# Substitutions in a minibinder designed against N-acylglucosamine 2-epimerase

Target, a Bacteroidota N-acylglucosamine 2-epimerase (possibly one domain of it): MKQYLNLYKEELLNNVIPFWEKNSPDKVNGGYFTCLDQFGKVYDTDKFVWLQARQVWMFAMLYDQVKPNTEWLDLAKNGADFLIKHGRDKNGAFYFL

Starting binder, 90 residues: ESFNELADKFNRVFFKIITGEGSDADRRELMRLIRKLYKFMPEDFAKVLEKYDNTTDPEEKEEILKMLILMVFLEQFEREYKEIQRRGNQ

Predicted structure:
């Protein structure tokens, strides 16, 4: 399974993942920004539940399947906490403001 | 359908499934979307999908599905990154 991820490894691990890892976390409110310019500057702060879930899953799976980088695990945990805290309505369903 | 249209549907169905609100129909829809997405993916994605189809052990099949999902998300990340860089160069 992990051998198929090696085909993405150089550009993905050296450029793509670091860009999102460094610039996407919302250090004030939790969760992740997805509207970034090429310098990592946020230009729209809207958050969508399915994109938050994607980011959580991806960082968790990167930690579990690609490399045990604890920063990826911490990012996944923080995003999951954000979803639990802010993403559920009173019926337990996920939603976003 | 474009990659972005399929990816949007994929993300919304995936979210529904992981929150426990997904039905068997949603799980089948996720697989339908994976099969449509393969034409946008590297050749190795098709090999992993073939392995999924040929695997009968439920635990092994679930692990292969997790890999397919990860590969779809990584492709989204890469395409979004490249589009951000492309726009910044204009």
């Amino acid at each position: 399974m992990k051998q198929y991820l090696n085909l993405y490894k150089e550009e993905l691990l050296n450029n793509v993942i670091p860009f999102w890892e460094k610039n996407s976390p919302d250090k004030v409110n939790g969760g992740y920004f997805t509207c970034l310019d090429q310098f990592g500057k946020v230009y729209d702060t809207d958050k969508f539940v399915w994109l938050q879930a994607r980011q959580v899953w991806m960082f968790a799976m990167l930690y579990d399947q690609v490399k045990p980088n604890t920063e990826w695990l911490d990012l996944a945990k923080n995003g999951a906490d954000f979803l639990i805290k802010h993403g559920r309505d009173k019926n337990g369903a996920f939603y976003f403001l | 359908e474009s990659f972005n249209e399929l990816a949007d549907k994929f993300n919304r169905v995936f979210f529904k499934i992981i929150t426990g609100e997904g039905s068997d129909a949603d799980r089948r829809e996720l697989m339908r979307l994976i099969r449509k997405l393969y034409k946008f993916m590297p050749e190795d994605f098709a090999k992993v999908l073939e392995k999924y189809d040929n695997t009968t052990d439920p635990e092994e099949k679930e692990e292969i599905l997790k890999m397919l999902i990860l590969m779809v998300f990584l492709e989204q990340f890469e395409r979004e990154y490249k589009e951000i860089q492309r726009r910044g160069n204009q």

The site was mostly helical. Binder helix 4 ran along a largely hydrophobic surface that included target L12, V16, F19, W20, W57 and M58, and made polar contacts with target R54. Helix 1 lay against target V49, W50, A53 and W57, while helix 3 met target Y4 and L7. All structures and outcomes here were predicted by computation, not measured.

Each trial was built on and compared with the baseline, the best design up to that point. Substitutions were carried forward only where stated.

1. Q76H/F77W ranked about level with the starting design. In helix 4, H76 preserved the glutamine's hydrogen bond to target R54. F77 had sat among target W20, R54, Q55 and M58; the larger tryptophan left R54, reached target I17, F59 and L62, and hydrogen-bonded to Q55. These extra contacts brought the pair no net advantage.

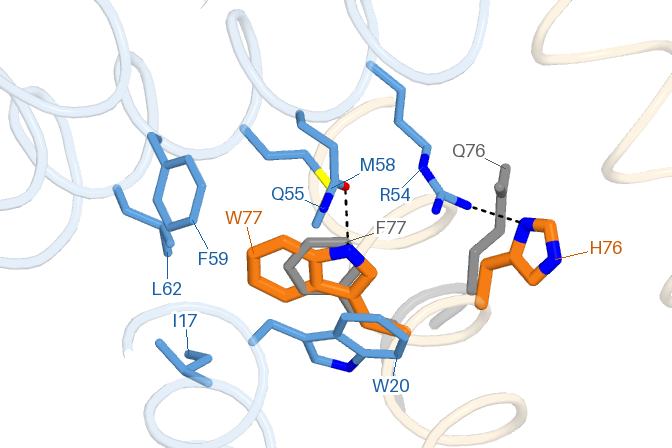
Q76H/F77W near target W20, R54, Q55 and M58, with old side chains in gray, new ones in orange and target residues in blue. Dashes in these pictures mark polar contacts in a single prediction; a bond that most other predictions lack is treated as absent in the text.

2. F15Y ranked higher and became the baseline. The helix 1 ring still rested on target V49, W50 and A53 but no longer touched target F94. Tyrosine retains an aromatic face while adding a polar hydroxyl, yet no new hydrogen bond to the target appeared, so the contacts did not explain the gain.

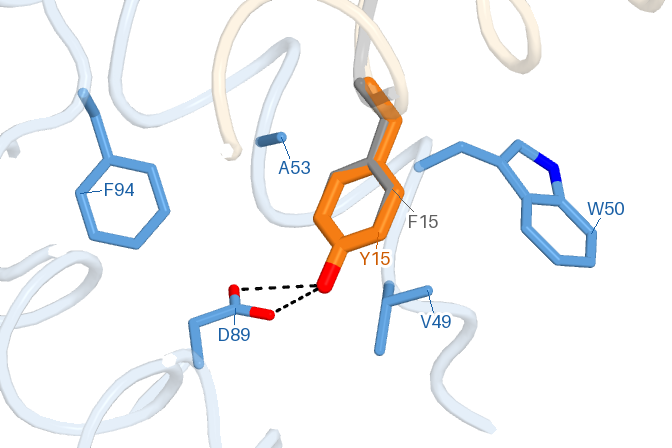
F15Y beside target V49, W50, A53 and F94.

3. D44E/F77M was predicted to stabilize the complex, and both substitutions were kept. E44, in helix 3, touched target L7 as the aspartate had. M77 retained the phenylalanine's contacts with target W20, R54, Q55 and M58, while binder F73 lost contact with M58. Flexible methionine may have fitted this pocket more easily than a rigid ring, but neither substitution was tested alone.

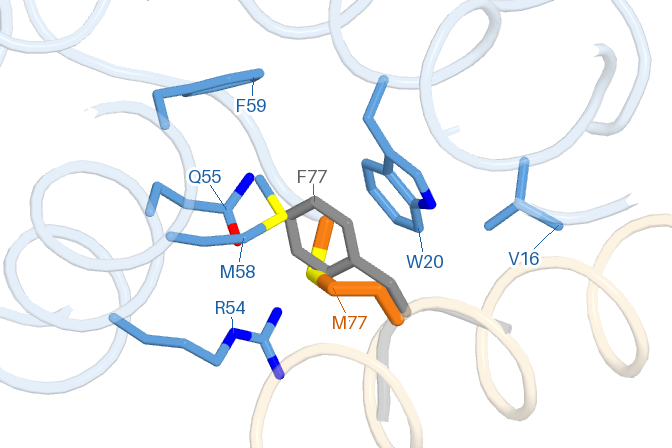
F77M among target W20, R54, Q55 and M58.

4. E78D/G88T ranked lower. In helix 4, E78 had touched target V16 and formed a salt bridge with target K9, though it lay near the like-charged target E11. The shorter aspartate touched only target L12. T88 kept a hydrogen bond to target Q38 and added packing there, while binder M77 lost its backbone hydrogen bond to target W20. The lost polar interactions may have outweighed the relief from repulsion.

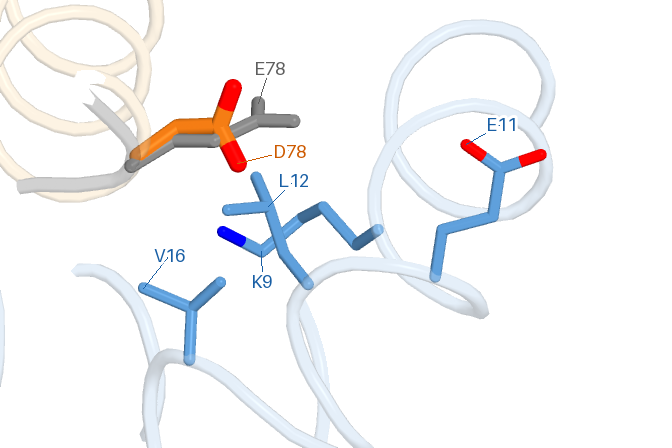
E78D near target K9, E11, L12 and V16.

5. N11M/M71P was predicted to destabilize the complex. In helix 1, methionine extended the asparagine's contact with target W50 to L51 and R54. M71 had made no lasting target contact, and P71 only grazed target Y8. Proline lacks the backbone hydrogen needed for helical bonding, so strain in helix 4 was a plausible cause.

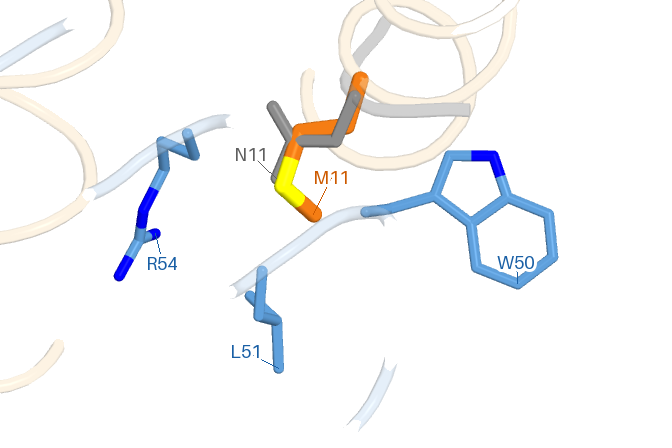
N11M beside target W50, L51 and R54.

6. With M67P/M77E, the design ranked far lower. P67 gave up the methionine's contact with target M1. E77 formed a salt bridge with target R54 and a hydrogen bond to W20, but of its four packing partners only target M58 remained. The binder shifted, and helix 1 lost several contacts while gaining others. Either a proline within helix 4 or a charge in a largely hydrophobic pocket could have been responsible.

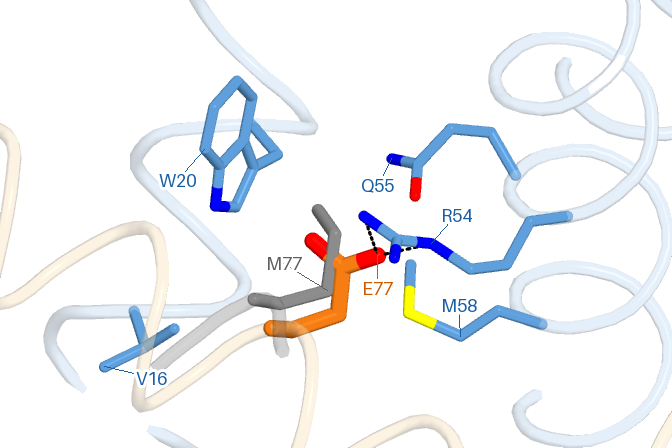
M77E among target W20, R54, Q55 and M58.

7. F14E/Y15Q was predicted to destabilize the complex strongly. F14 had rested against target W57, whereas E14 found no consistent partner. Q15 kept target W50 but lost V49 and A53. Replacing both helix 1 rings with polar side chains probably left this hydrophobic patch poorly covered.

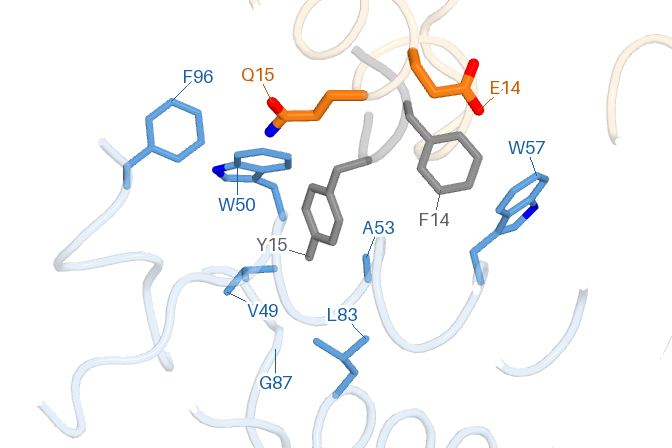
F14E/Y15Q near target V49, W50, A53 and W57.

8. N11A left the ranking essentially unchanged. Alanine touched target W50 just as asparagine had, suggesting that the amide contributed little at this position.

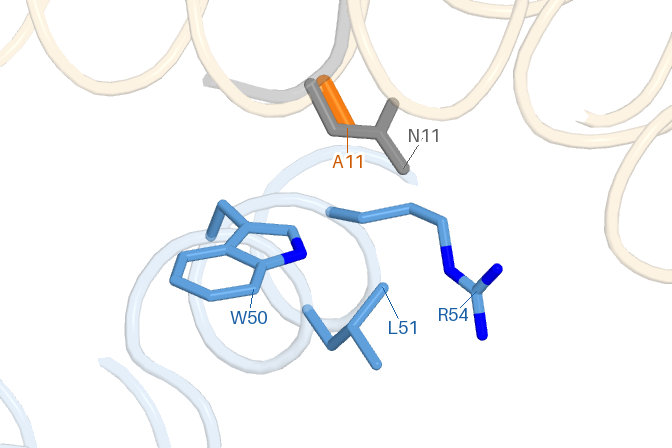
N11A beside target W50, L51 and R54.

9. R12E/E80D ranked lower than the baseline. Binder position 12, in helix 1, still lay against target W50, and D80, in helix 4, retained the contact with target W20 and the salt bridge to target R54. The unchanged contacts did not reveal whether the charge reversal or the shorter acid was costly.

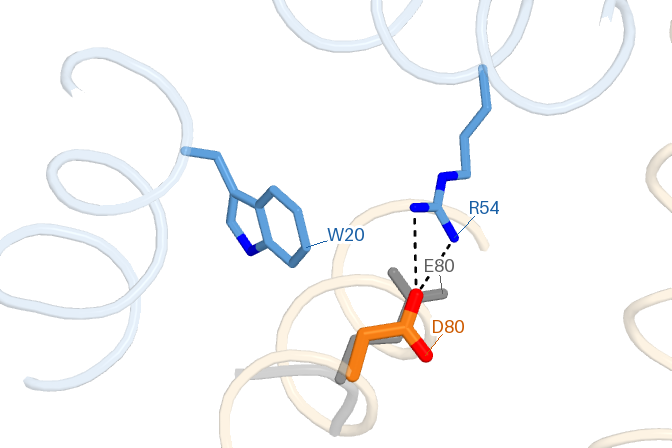
E80D beside target W20 and R54.

10. F14Y/Y81E ranked far lower. Y14 stayed on target W57 and added a hydrogen bond to it. In helix 4, Y81 had covered target N15, V16 and F19, but glutamate reached only F19. Binder K66 and L70 also lost contacts, and M77 lost its backbone hydrogen bond. Removing the ring at 81 seemed the likelier cause, although it was not isolated.

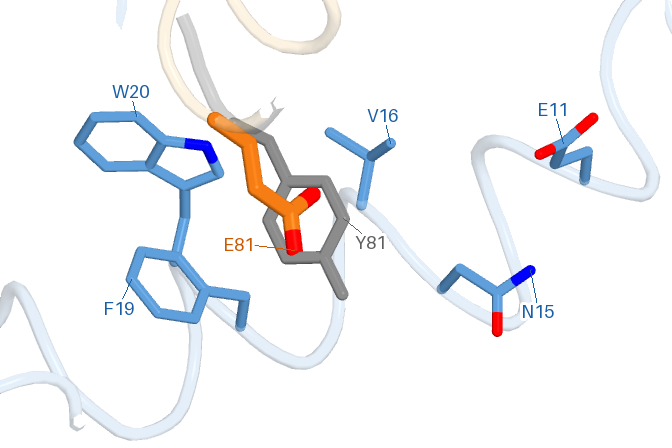
Y81E near target E11, N15, V16 and F19.

11. R12K made no appreciable difference to the ranking. Lysine lay against target W50 as arginine had, consistent with both offering a long, positively charged side chain to the indole ring.

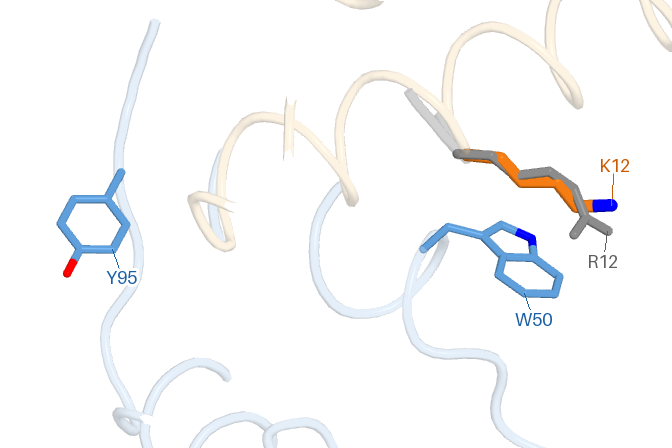
R12K near target W50 and Y95.

12. N11D/R12K was predicted to stabilize the complex and became the baseline. D11 exchanged the asparagine's contact with target W50 for a salt bridge with target R54, while K12 remained on W50. Because R12K alone had been neutral, the gain most likely came from placing an acid beside the target's arginine.

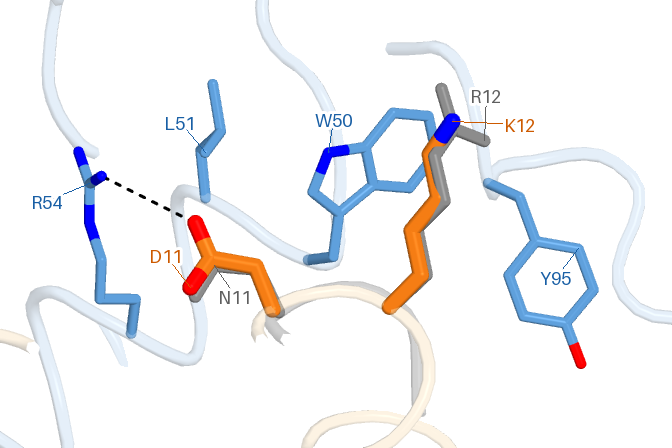
N11D/R12K near target W50, L51 and R54.

13. K82Y ranked about the same as the baseline. The helix 4 lysine had no persistent target partner, whereas tyrosine leaned on target E11 and hydrogen-bonded to it. The new bond may merely have replaced comparable bonds to water.

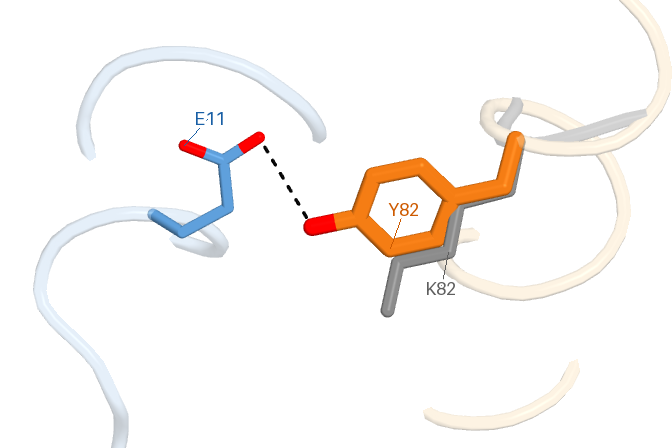
K82Y beside target E11.

14. F14W was predicted to destabilize the complex. The larger ring kept target W57 and also reached target A53 and R54. However, binder M77 traded its contacts with target R54 and Q55 for V16 and I17, and lost its backbone hydrogen bond to target W20. Added bulk on helix 1 appeared to disturb the seating of helix 4.

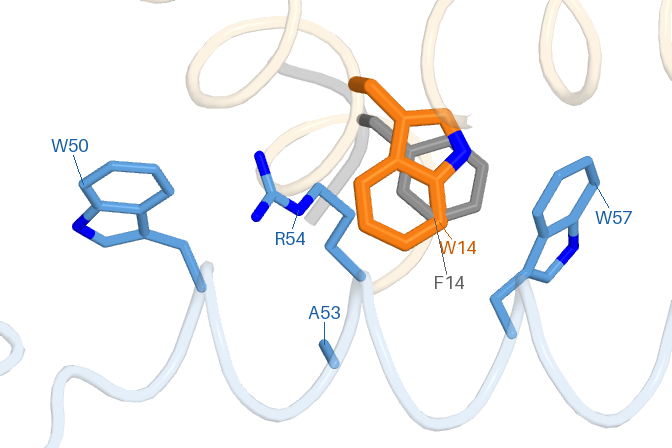
F14W near target A53, R54 and W57.

15. The single substitution L70R ranked far lower. Leucine, in helix 4, had nestled against target W57, M58 and M61. Arginine lost M58, and binder M77 lost contact with target R54 and Q55. The cost of burying a charge against this nonpolar surface was a likely explanation.

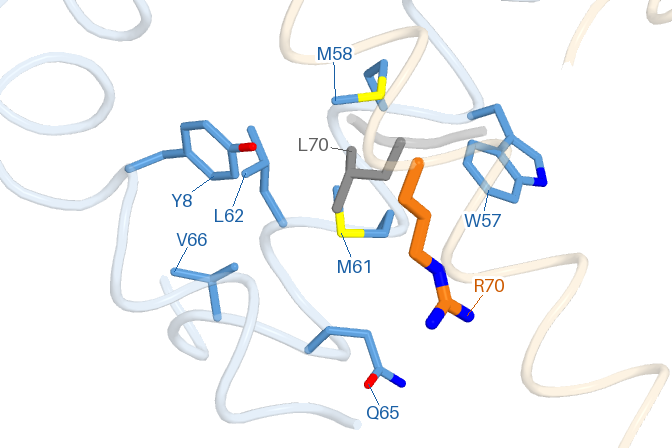
L70R among target W57, M58 and M61.

16. For L74W/Y81W, the prediction was a strongly destabilized complex. In helix 4, W74 kept the leucine's contacts with target Y8, L12, M58 and L62 and added L13, while W81 added target E11 to the tyrosine's partners. Binder D11 lost its salt bridge to target R54, and M77 lost both its R54 contact and its backbone hydrogen bond. One or both tryptophans may have been too large to let the rest of the interface settle.

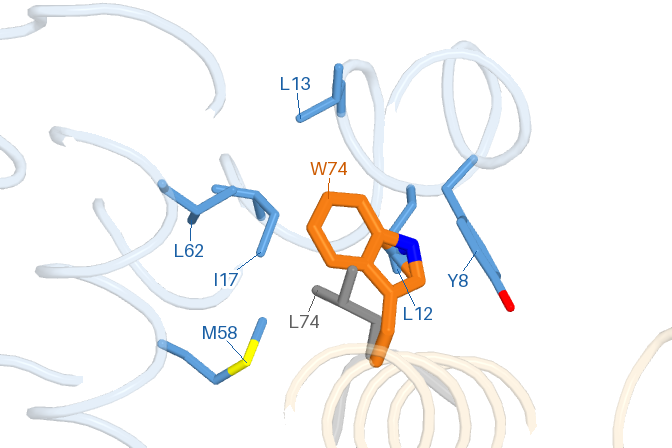
L74W among target Y8, L12, L13, M58 and L62.

17. M77H/I84M ranked lower. H77 kept the methionine's contacts and added a hydrogen bond to target Q55. Farther along helix 4, M84 stayed on target F19, W20 and D37 but swapped Q38 for L36, and binder Y81 lost target N15. Burying a polar ring or replacing the branched isoleucine may have been unfavorable, but the two effects could not be separated.

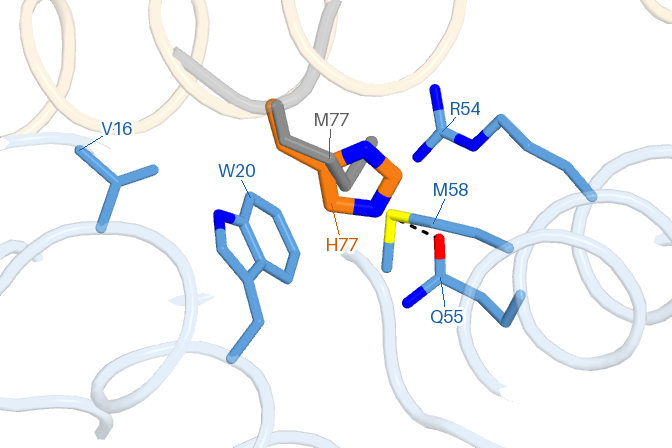
M77H among target W20, R54, Q55 and M58.

The best design was that of trial 12, carrying N11D/R12K/F15Y/D44E/F77M. It ranked far higher than the start, and its interface was predicted with confidence.

Final sequence: ESFNELADKFDKVFYKIITGEGSDADRRELMRLIRKLYKFMPEEFAKVLEKYDNTTDPEEKEEILKMLILMVFLEQMEREYKEIQRRGNQ

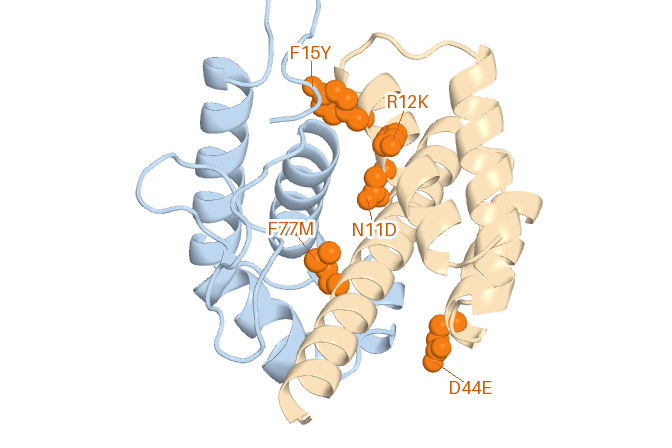
The final complex, with the target in pale blue, the binder in pale orange and side chains that differ from the start as orange spheres.

Overall, the predictions favored a binder whose helix 4 laid medium-sized hydrophobic side chains (L70, L74 and M77) around target M58, with F73 on target W57, and Y81 and I84 covering the surface near target F19. On helix 1, they favored phenylalanine at 14 against target W57, tyrosine at 15 against target V49, W50 and A53, and aspartate at 11 paired with target R54. Lysine and arginine served equally at binder position 12, and E44 and M77 were supported only as a pair.

The predictions disfavored arginine at binder position 70 and tryptophan at 14. Paired substitutions also argued against prolines in helix 4, charged or polar replacements for F14, Y15, M77 and Y81, tryptophans at 74 and 81, and shorter acids at 78 and 80. Additional contacts were not enough on their own, and several designs that gained them while disturbing binder M77 ranked lower.